Designing an antibody against a plant glutaredoxin

Our target is a glutaredoxin-C6-like protein from malvids, possibly a single domain of it. The site is a largely hydrophobic helical face with neighbouring strands and loops.

Target: MALSKAKQIVSSAPVVVFSKSYCGFCNRVKQLFTQLGAAYKAIELDEERDGYEIQSALAEWTGRRTVPNVFISSKHIGGSDS

Starting antibody Fv: VH: QVQLVESGAEVKKPGSSVKVSCKASGGSSGISLLSWVRQAPGQGPEWMGGILTALGPPKYAPKFQGRVTITADDFAGTVYMELSSLRSEDTAMYYCAKQEFSDLSVYLDVWGKGTTVTVSS VL: QSVLTQPPSVSAAPGQKVTISCSGSSSNYGNLDMSWYQQLPGTAPKLLIYDGNKRESGIPDRFSGSKSGTSATLGITGLQTGDEADYYCGTEDNKNLLRLVFGGGTKLTVL

Predicted starting complex, target first:
């Protein structure tokens, strides 16, 4: 269930950032997309009821457990340095 | 790793426009923050603006706002920079570059070889 | 009128060490986690150092970055004639993180 939810979220917007609300690097990434004028959706895993399960599914699917975890046009990009 | 190739050198008259292309190939995903940077003879590089390919819209340095247009053709993997109302001080080498954004700063990790734009009467 | 200040030139003999300083003209450019670029004659700039002190892949460890007080520093040890180039620092604009600003450059002569 968590993997299919993660995939649905990824397809729901041109840019999707899986994030945690207290993460400084996540906030820099969101700031970057805001400054570029890109429409993005952020999922705050620390504030989602099933955030741990979603994060684990992302790790199995993409190989990245850490945040920020970024998708553009449903394609996995990784963090902002990639 | 991404590779960046700009179009060929241009000689232009004052008041005209120039459009330079940058073909990006290689790299993962095909999505990059691509920037245009120019360098006049004997001077340091100067960031003109950038675009996240596939997403637009571009962002510009204030100095070039109103004269520069950056666009992308994501199907062709090509980014364009057009500079209008050319003046002699626009004579420079023009580079496209891949801009990286880290938790600490920003930097340009891959540069094209550059293309010369000469503005002379 | 670069917003980052570098010395216009430095020189030293082969095998010696040089440092090149870089500082911002205002608080907007106070991020000292700078990038450093080497530009050999007739070539595009090449990234040497990013995030203040991290070497780009393939850059020898005789190139280093550091910061102290209000300035960033590029260090080059074991100078070689092939190091003769222009060197530029770069950093973000604190009020517009997408904007990258550069120094006016330092010409290194190896004598």
């Amino acid at each position: 269930m968590a993997l299919s939810k993660a995939k649905q979220i990824v397809s729901s917007a041109p840019v999707v950032v899986f994030s945690k609300s207290y993460c400084g690097f996540c906030n820099r990434v969101k700031q970057l997309f805001t400054q570029l004028g890109a429409a993005y959706k952020a999922i705050e895993l620390d504030e989602e009821r099933d955030g741990y399960e979603i994060q684990s599914a992302l790790a199995e699917w993409t190989g990245r457990r850490t945040v920020p975890n970024v998708f553009i046009s449903s394609k996995h990009i990784g963090g902002s340095d990639s | 790793q991404v590779q960046l190739v700009e179009s060929g050198a241009e000689v232009k008259k004052p008041g005209s426009s120039v459009k330079v292309s940058c073909k990006a190939s290689g790299g993962s995903s095909g999505i990059s923050l691509l920037s245009w940077v120019r360098q006049a003879p004997g001077q340091g590089p100067e960031w003109m603006g950038g675009i996240l390919t596939a997403l637009g819209p571009p962002k510009y340095a204030p100095k070039f706002q109103g004269r520069v247009t950056i666009t992308a053709d994501d199907f062709a993997g090509t980014v364009y920079m057009e500079l209008s109302s050319l003046r002699s001080e626009d004579t420079a080498m023009y580079y496209c570059a891949k801009q990286e954004f880290s938790d600490l700063s920003v930097y340009l990790d891959v540069w094209g070889k550059g293309t010369t734009v000469t503005v002379s009467s | 009128q670069s917003v980052l200040t570098q010395p216009p030139s430095v020189s030293a003999a082969p095998g010696q060490k040089v440092t090149i300083s870089c500082s911002g003209s205002s608080s907007n450019y106070g991020n000292l986690d700078m990038s450093w670029y080497q530009q050999l004659p007739g070539t595009a700039p090449k990234l040497l150092i990013y995030d203040g002190n991290k070497r780009e892949s393939g850059i020898p460890d005789r190139f280093s970055g550091s910061k102290s007080g209000t300035s960033a520093t590029l260090g080059i040890t074991g100078l070689q004639t092939g190091d003769e180039a222009d060197y530029y620092c770069g950093t973000e604009d604190n009020k517009n993180l997408l904007r990258l600003v550069f120094g006016g450059g330092t010409k290194l002569t190896v004598l």

Binder residues carry HC or LC, for heavy or light chain, and all others are the target's. Numbering is sequential along each chain. Every structure and binding outcome here is computed, not measured.

Is the HC I31Q/P57I mutant a better binder than the starting design?

Prediction: Yes, it is the better binder. The start has no reliable placement on the target, whereas HC Gln31 now rests against Ile77, and HC Ile57 against Leu36 and Ala38. Isoleucine plausibly suits those nonpolar neighbours, though either replacement could be responsible. This becomes the current lead.

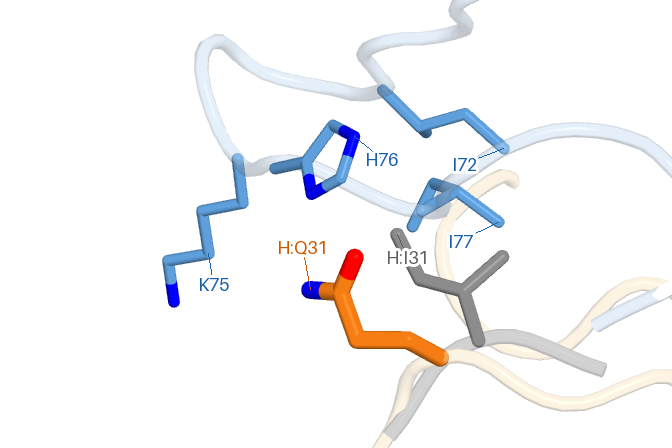
HC I31Q, old side chain gray and new orange, with target Ile72, Lys75, His76 and Ile77 in blue. The close-ups each come from a single predicted structure, whose polar contacts are dashed; a bond that most other predictions lack is treated as absent in the text.

Does HC A54P/D103E with LC N96D make the binder stick better?

Prediction: Yes, it improves binding greatly. All three positions keep their partners: HC Pro54 meets Ile72, HC Glu103 meets Phe25, and LC Asp96 grazes Gln35. Elsewhere, HC Gly30 gains a backbone-to-backbone hydrogen bond with Gly78, HC Leu52 reaches Phe33, and HC Ser32 takes over Ile77 from HC Gln31. The loops may simply sit better. All three replacements carry forward.

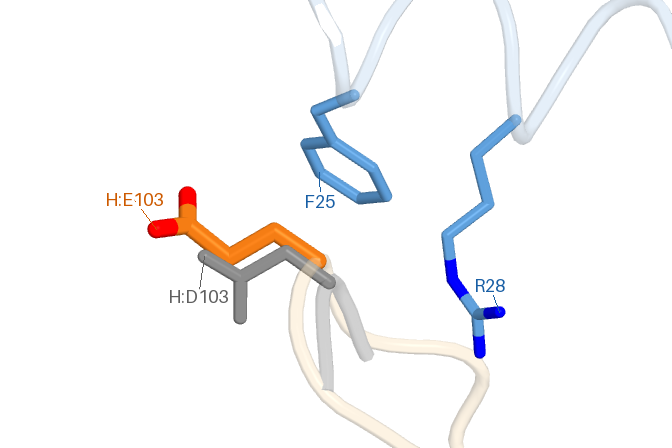
HC D103E beside target Phe25 and Arg28.

Would HC S32H/I57L/F101P with LC L98D be preferred over the current lead?

Prediction: No, the lead binds far better. No dependable binding arrangement remains. In the lead, HC Phe101 covers Phe25, Arg28, Val29 and Leu32, while LC Leu98 lies against Leu32 and Leu36. Removing the ring and putting a charge beside leucines are both likely costs.

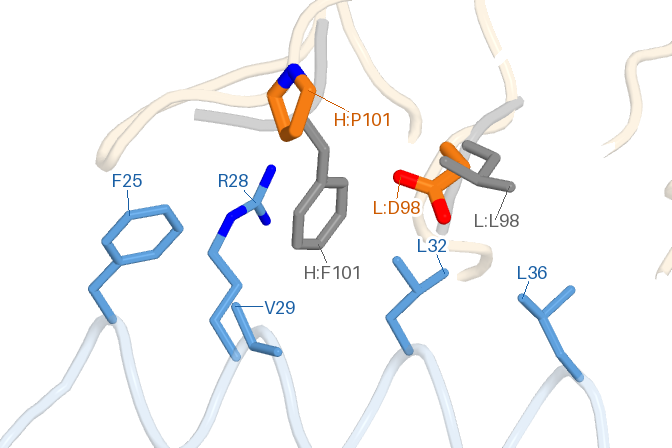
HC F101P and LC L98D, overlaid on the earlier pose, with target Phe25, Arg28, Leu32 and Leu36.

Which way, if any, does binding move with HC Q31L/S102T?

Prediction: It stays about level. HC Gln31 has no stable partner, while leucine there reaches Val29, Leu32, Phe33 and Ile77, and HC Leu55 adds Val15 and Phe33. HC Thr102 keeps the backbone hydrogen bond to Arg28. However, the recently gained contacts of HC Gly30, HC Ser32 and HC Leu52 vanish, perhaps cancelling the benefit. The lead stays.

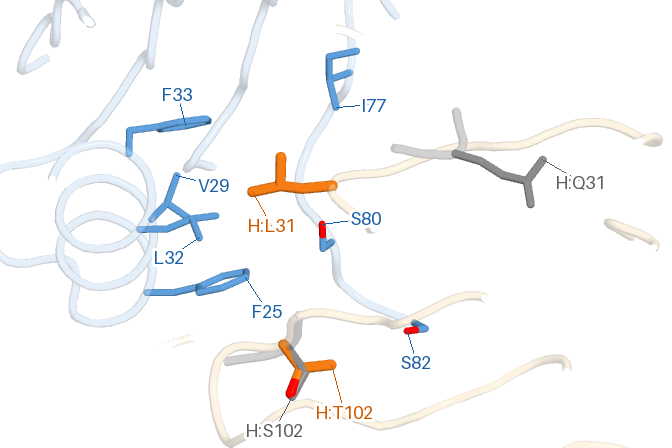
HC Q31L/S102T with target Val29, Leu32, Phe33 and Ile77, the old binder overlaid on the new pose.

Is HC L55V with LC D96N a better binder than the current lead?

Prediction: No, it is much poorer. The model cannot place it with confidence. HC Leu55 normally leans on Ile72, and valine may be too short to substitute. The LC replacement restores a residue that only brushed Gln35, making valine the likelier cause.

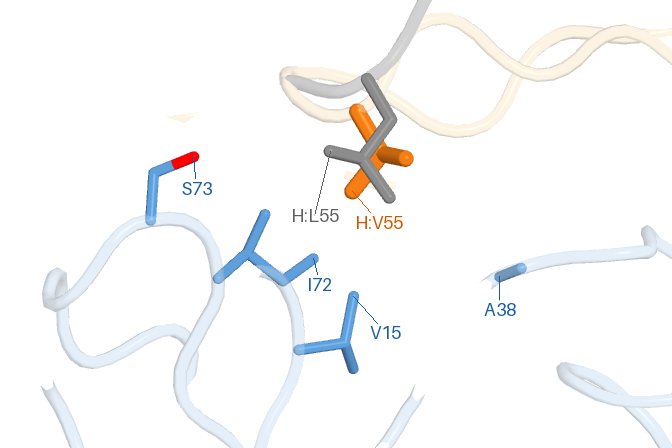
HC L55V near target Val15, Ala38, Ile72 and Ser73.

Does HC I57L/F101R tighten the hold on the target?

Prediction: No, it makes binding far worse. Again no convincing complex forms. Leucine is a mild change beside Leu36 and Ala38, but arginine brings positive charge to a largely nonpolar patch containing Arg28, which probably matters more.

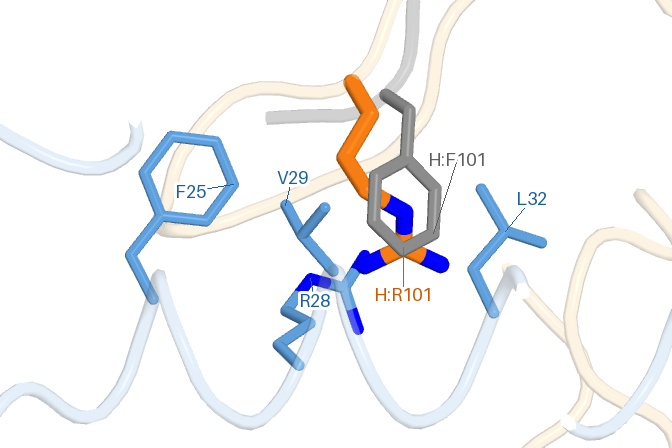
HC F101R, overlaid on the earlier pose, with target Phe25, Arg28, Val29 and Leu32.

Would you prefer HC Q31L/I57L/L104Y with LC N28D to the current lead?

Prediction: Yes, it binds better. HC Leu31 again nestles among Val29, Leu32, Phe33 and Ile77, with the same surrounding gains and losses as before. HC Leu57 retains Leu36 and Ala38, HC Tyr104 only skims Arg28, and LC Asp28 has no lasting contact. Burying leucine probably helps, but the contacts do not explain why this combination outdoes HC Q31L/S102T. All four replacements enter the current lead.

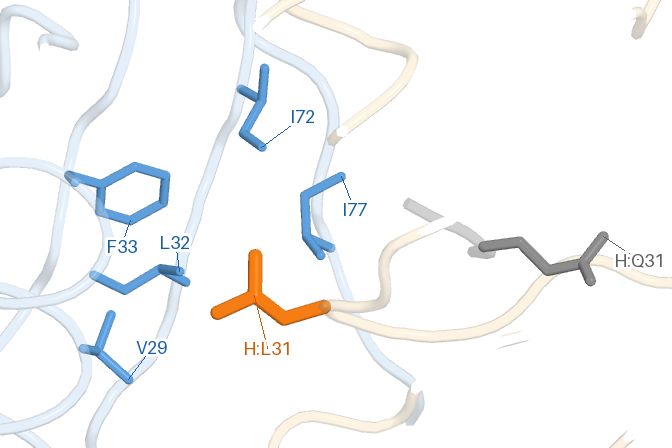
HC Q31L with target Val29, Leu32, Phe33 and Ile77, the old binder overlaid on the new pose.

In which direction does HC L55P/L57Y/F101I/S102I take binding?

Prediction: Sharply downward. HC Pro55 loses Val15 and Phe33, HC Ile101 leaves the helix for Asp81 and Ser82, and backbone hydrogen bonds to Arg28 disappear at HC positions 102 and 105. New contacts, including HC Tyr57 with Phe33, apparently cannot compensate.

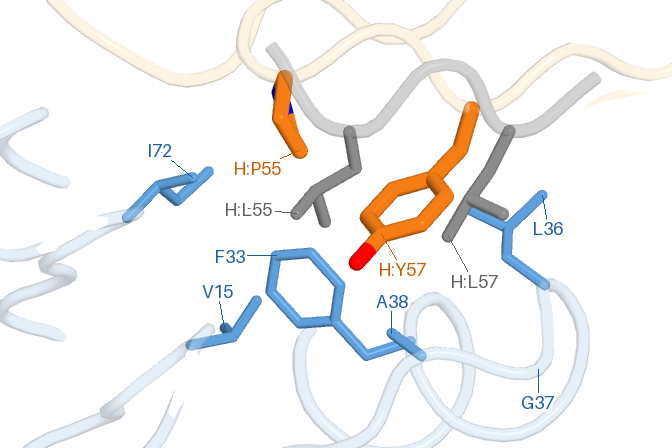
HC L55P/L57Y with target Val15, Phe33, Leu36, Ala38 and Ile72.

Is HC G30A/L57Y/F101Y with LC L97R better than the current lead?

Prediction: No, it is a far poorer binder. The antibody docks differently. HC Tyr101 keeps Phe25 but turns toward Arg64, Thr66 and Pro68, HC Tyr57 shifts to Leu32, and LC Arg97 abandons Gln31, Leu32 and Gln35. Added bulk and polarity may spoil the original fit.

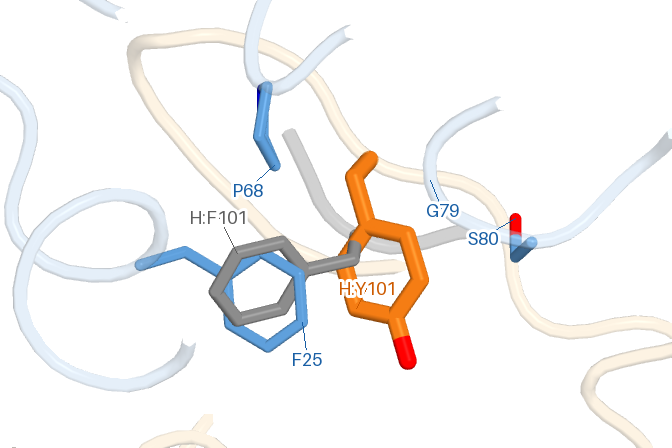
HC F101Y with target Phe25, Pro68, Gly79 and Ser80, the old binder overlaid on the new pose.

Does HC L31S/L57V/E103A with LC L97I help the binder stick?

Prediction: No, binding becomes much worse. HC Ser31 loses leucine's hydrophobic contacts, HC Val57 loses Ala38, and HC Ala103 lacks the backbone hydrogen bond to Arg28. LC Ile97 gains one to Gln35, but the smaller HC side chains probably leave too much surface uncovered.

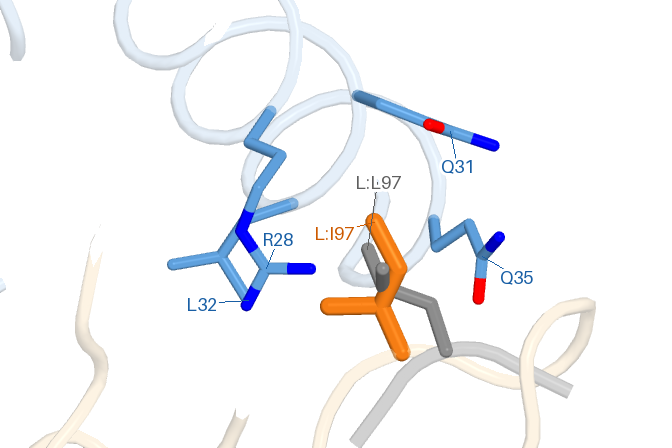
LC L97I beside target Arg28, Gln31, Leu32 and Gln35.

Would HC L57A/P58A/F101L with LC L97I be the better choice for engaging the target?

Prediction: No, the current lead binds better. HC Ala57 falls short of Ala38, HC Leu101 loses Phe25 while gaining Ser80, and HC Leu31 slips off Val29 and Leu32. Thinner coverage of the helix is a reasonable explanation.

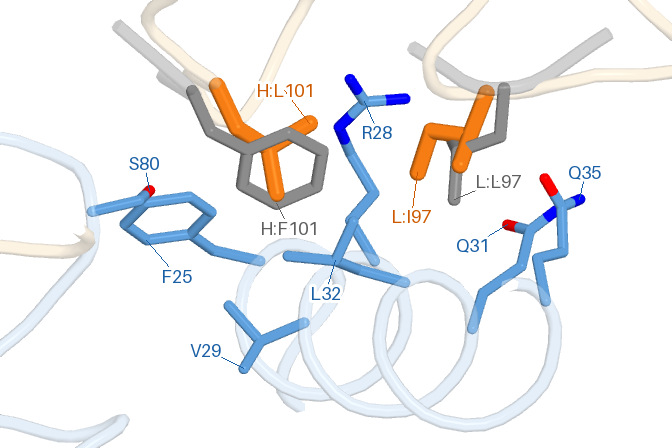
HC F101L and LC L97I with target Phe25, Arg28, Leu32, Gln35 and Ser80.

Which way does binding go with HC F101L/S102T and LC M34V?

Prediction: Downward, as binding deteriorates. HC Leu101 exchanges the helix for Ser80 and Asp81, and HC Leu31 again loses Val29 and Leu32. HC Thr102 still holds Arg28 and LC Val34 has no regular target partner, so suspicion falls on the missing ring.

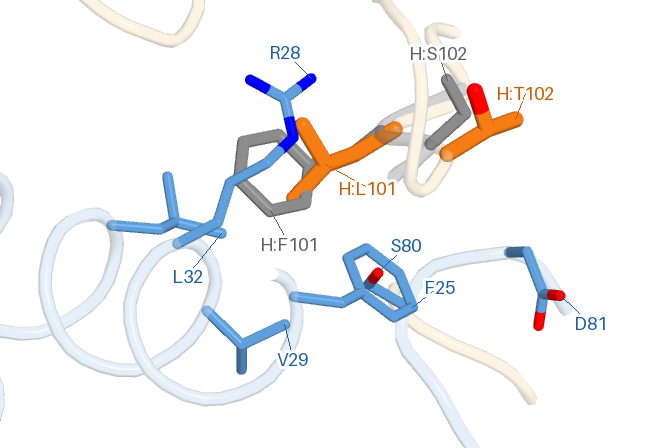
HC F101L/S102T with target Phe25, Arg28, Leu32, Ser80 and Asp81.

Is HC S102T/Y107F with LC K95N a better binder than the current lead?

Prediction: No, it is poorer. HC Thr102 preserves the bond to Arg28, and neither other position steadily touches the target, before or after. LC Leu97 loses Leu32 while other small contacts appear, leaving the decline largely unexplained.

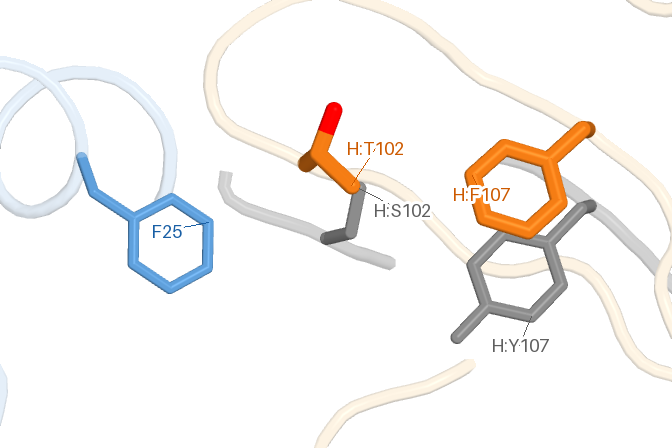
HC S102T/Y107F with target Phe25.

Does HC F101L/S102T alone make the binder stick better?

Prediction: No, it makes binding worse. HC Leu101 keeps only Leu32 of phenylalanine's partners, while HC Leu31 loses Leu32 and LC Leu97 loses Gln35. This pair therefore loses ground even without LC M34V, probably through the lost ring, although threonine may contribute.

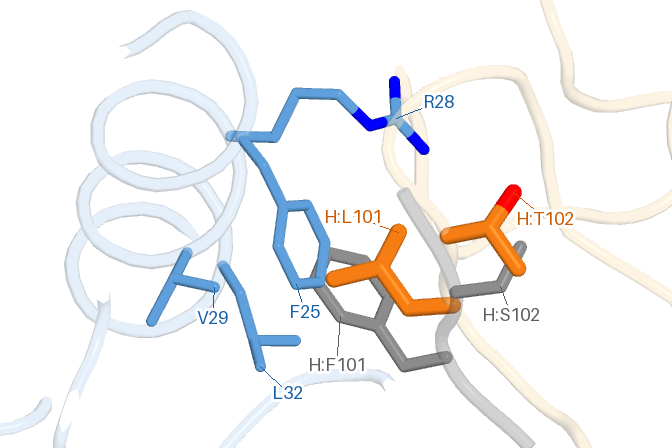
HC F101L/S102T with target Phe25, Arg28, Val29 and Leu32.

Would HC S29G with LC R99H be preferred over the current lead?

Prediction: No, the lead binds far better. Neither original residue has a stable target contact. HC Gly29 now grazes Ile77 and Ser82, and HC Phe101 gains a backbone hydrogen bond to Ser80. These contacts do not explain the drop, though altered loop flexibility or support might.

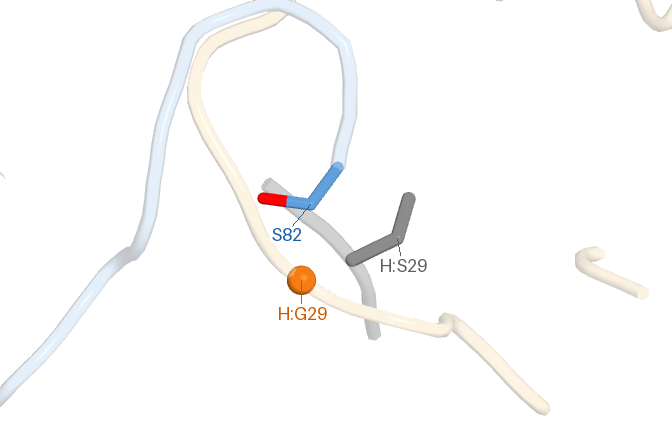
HC S29G near target Ser82.

What happens to binding with HC L31R/L55I/L57I/P58A?

Prediction: It falls steeply. HC Arg31 merely brushes Ile77, giving up leucine's hydrophobic cluster, and HC Ile55 makes only glancing contacts, while HC Ile57 keeps Leu36 and Ala38. A charge that resists burial and a differently branched side chain at HC position 55 could both be costly.

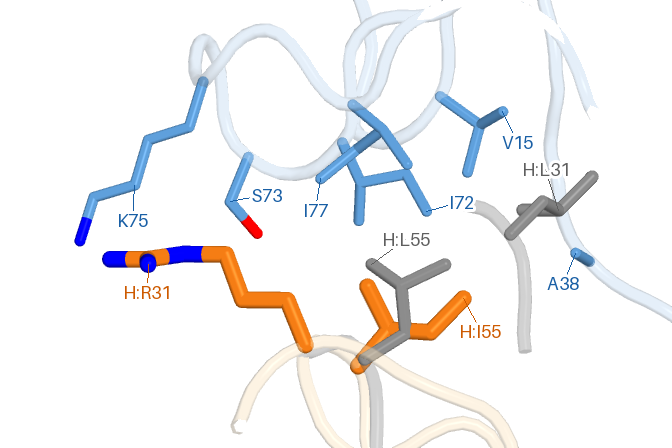
HC L31R/L55I with target Val15, Ala38, Ile72 and Ile77, the old binder overlaid on the new pose.

The best design overall carries HC I31L/A54P/P57L/D103E/L104Y and LC N28D/N96D. It is predicted to bind far better than the start, with moderate confidence in its interface.

Final sequence: VH: QVQLVESGAEVKKPGSSVKVSCKASGGSSGLSLLSWVRQAPGQGPEWMGGILTPLGLPKYAPKFQGRVTITADDFAGTVYMELSSLRSEDTAMYYCAKQEFSEYSVYLDVWGKGTTVTVSS VL: QSVLTQPPSVSAAPGQKVTISCSGSSSDYGNLDMSWYQQLPGTAPKLLIYDGNKRESGIPDRFSGSKSGTSATLGITGLQTGDEADYYCGTEDNKDLLRLVFGGGTKLTVL

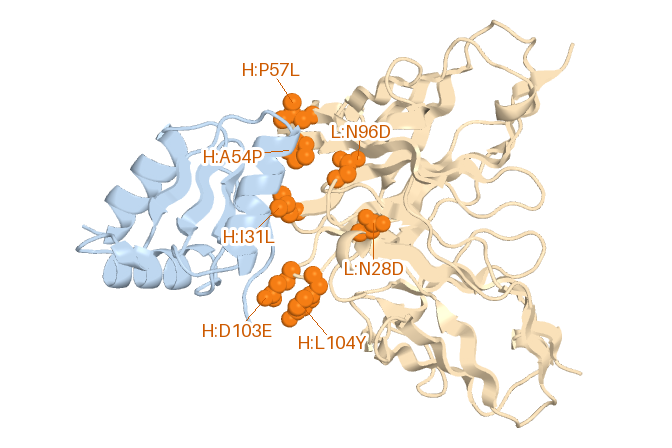
The final complex, target pale blue and binder pale orange, with side chains changed from the start as orange spheres.

So what does this target want? The predictions favor broad hydrophobic coverage: HC Leu31 among Val29, Leu32, Phe33 and Ile77, HC Leu55 against Val15, Phe33 and Ile72, and leucine or isoleucine at HC position 57 beside Leu36 and Ala38. HC Phe101, HC Leu52, LC Leu97 and LC Leu98 cover the helix. Polar partners complete the interface, with Arg28 held by backbone hydrogen bonds involving HC Ser102, HC Glu103 and HC Ser105 and a salt bridge from LC Glu92, and Gln35 bonded to HC Lys59.

The predictions disfavor mutants that replace HC Phe101 or HC Leu55, shrink or charge the contacting leucines, or disturb the loop around Arg28, and even positions without target contacts can matter. Because every mutant combines replacements, these preferences for individual positions remain inferences.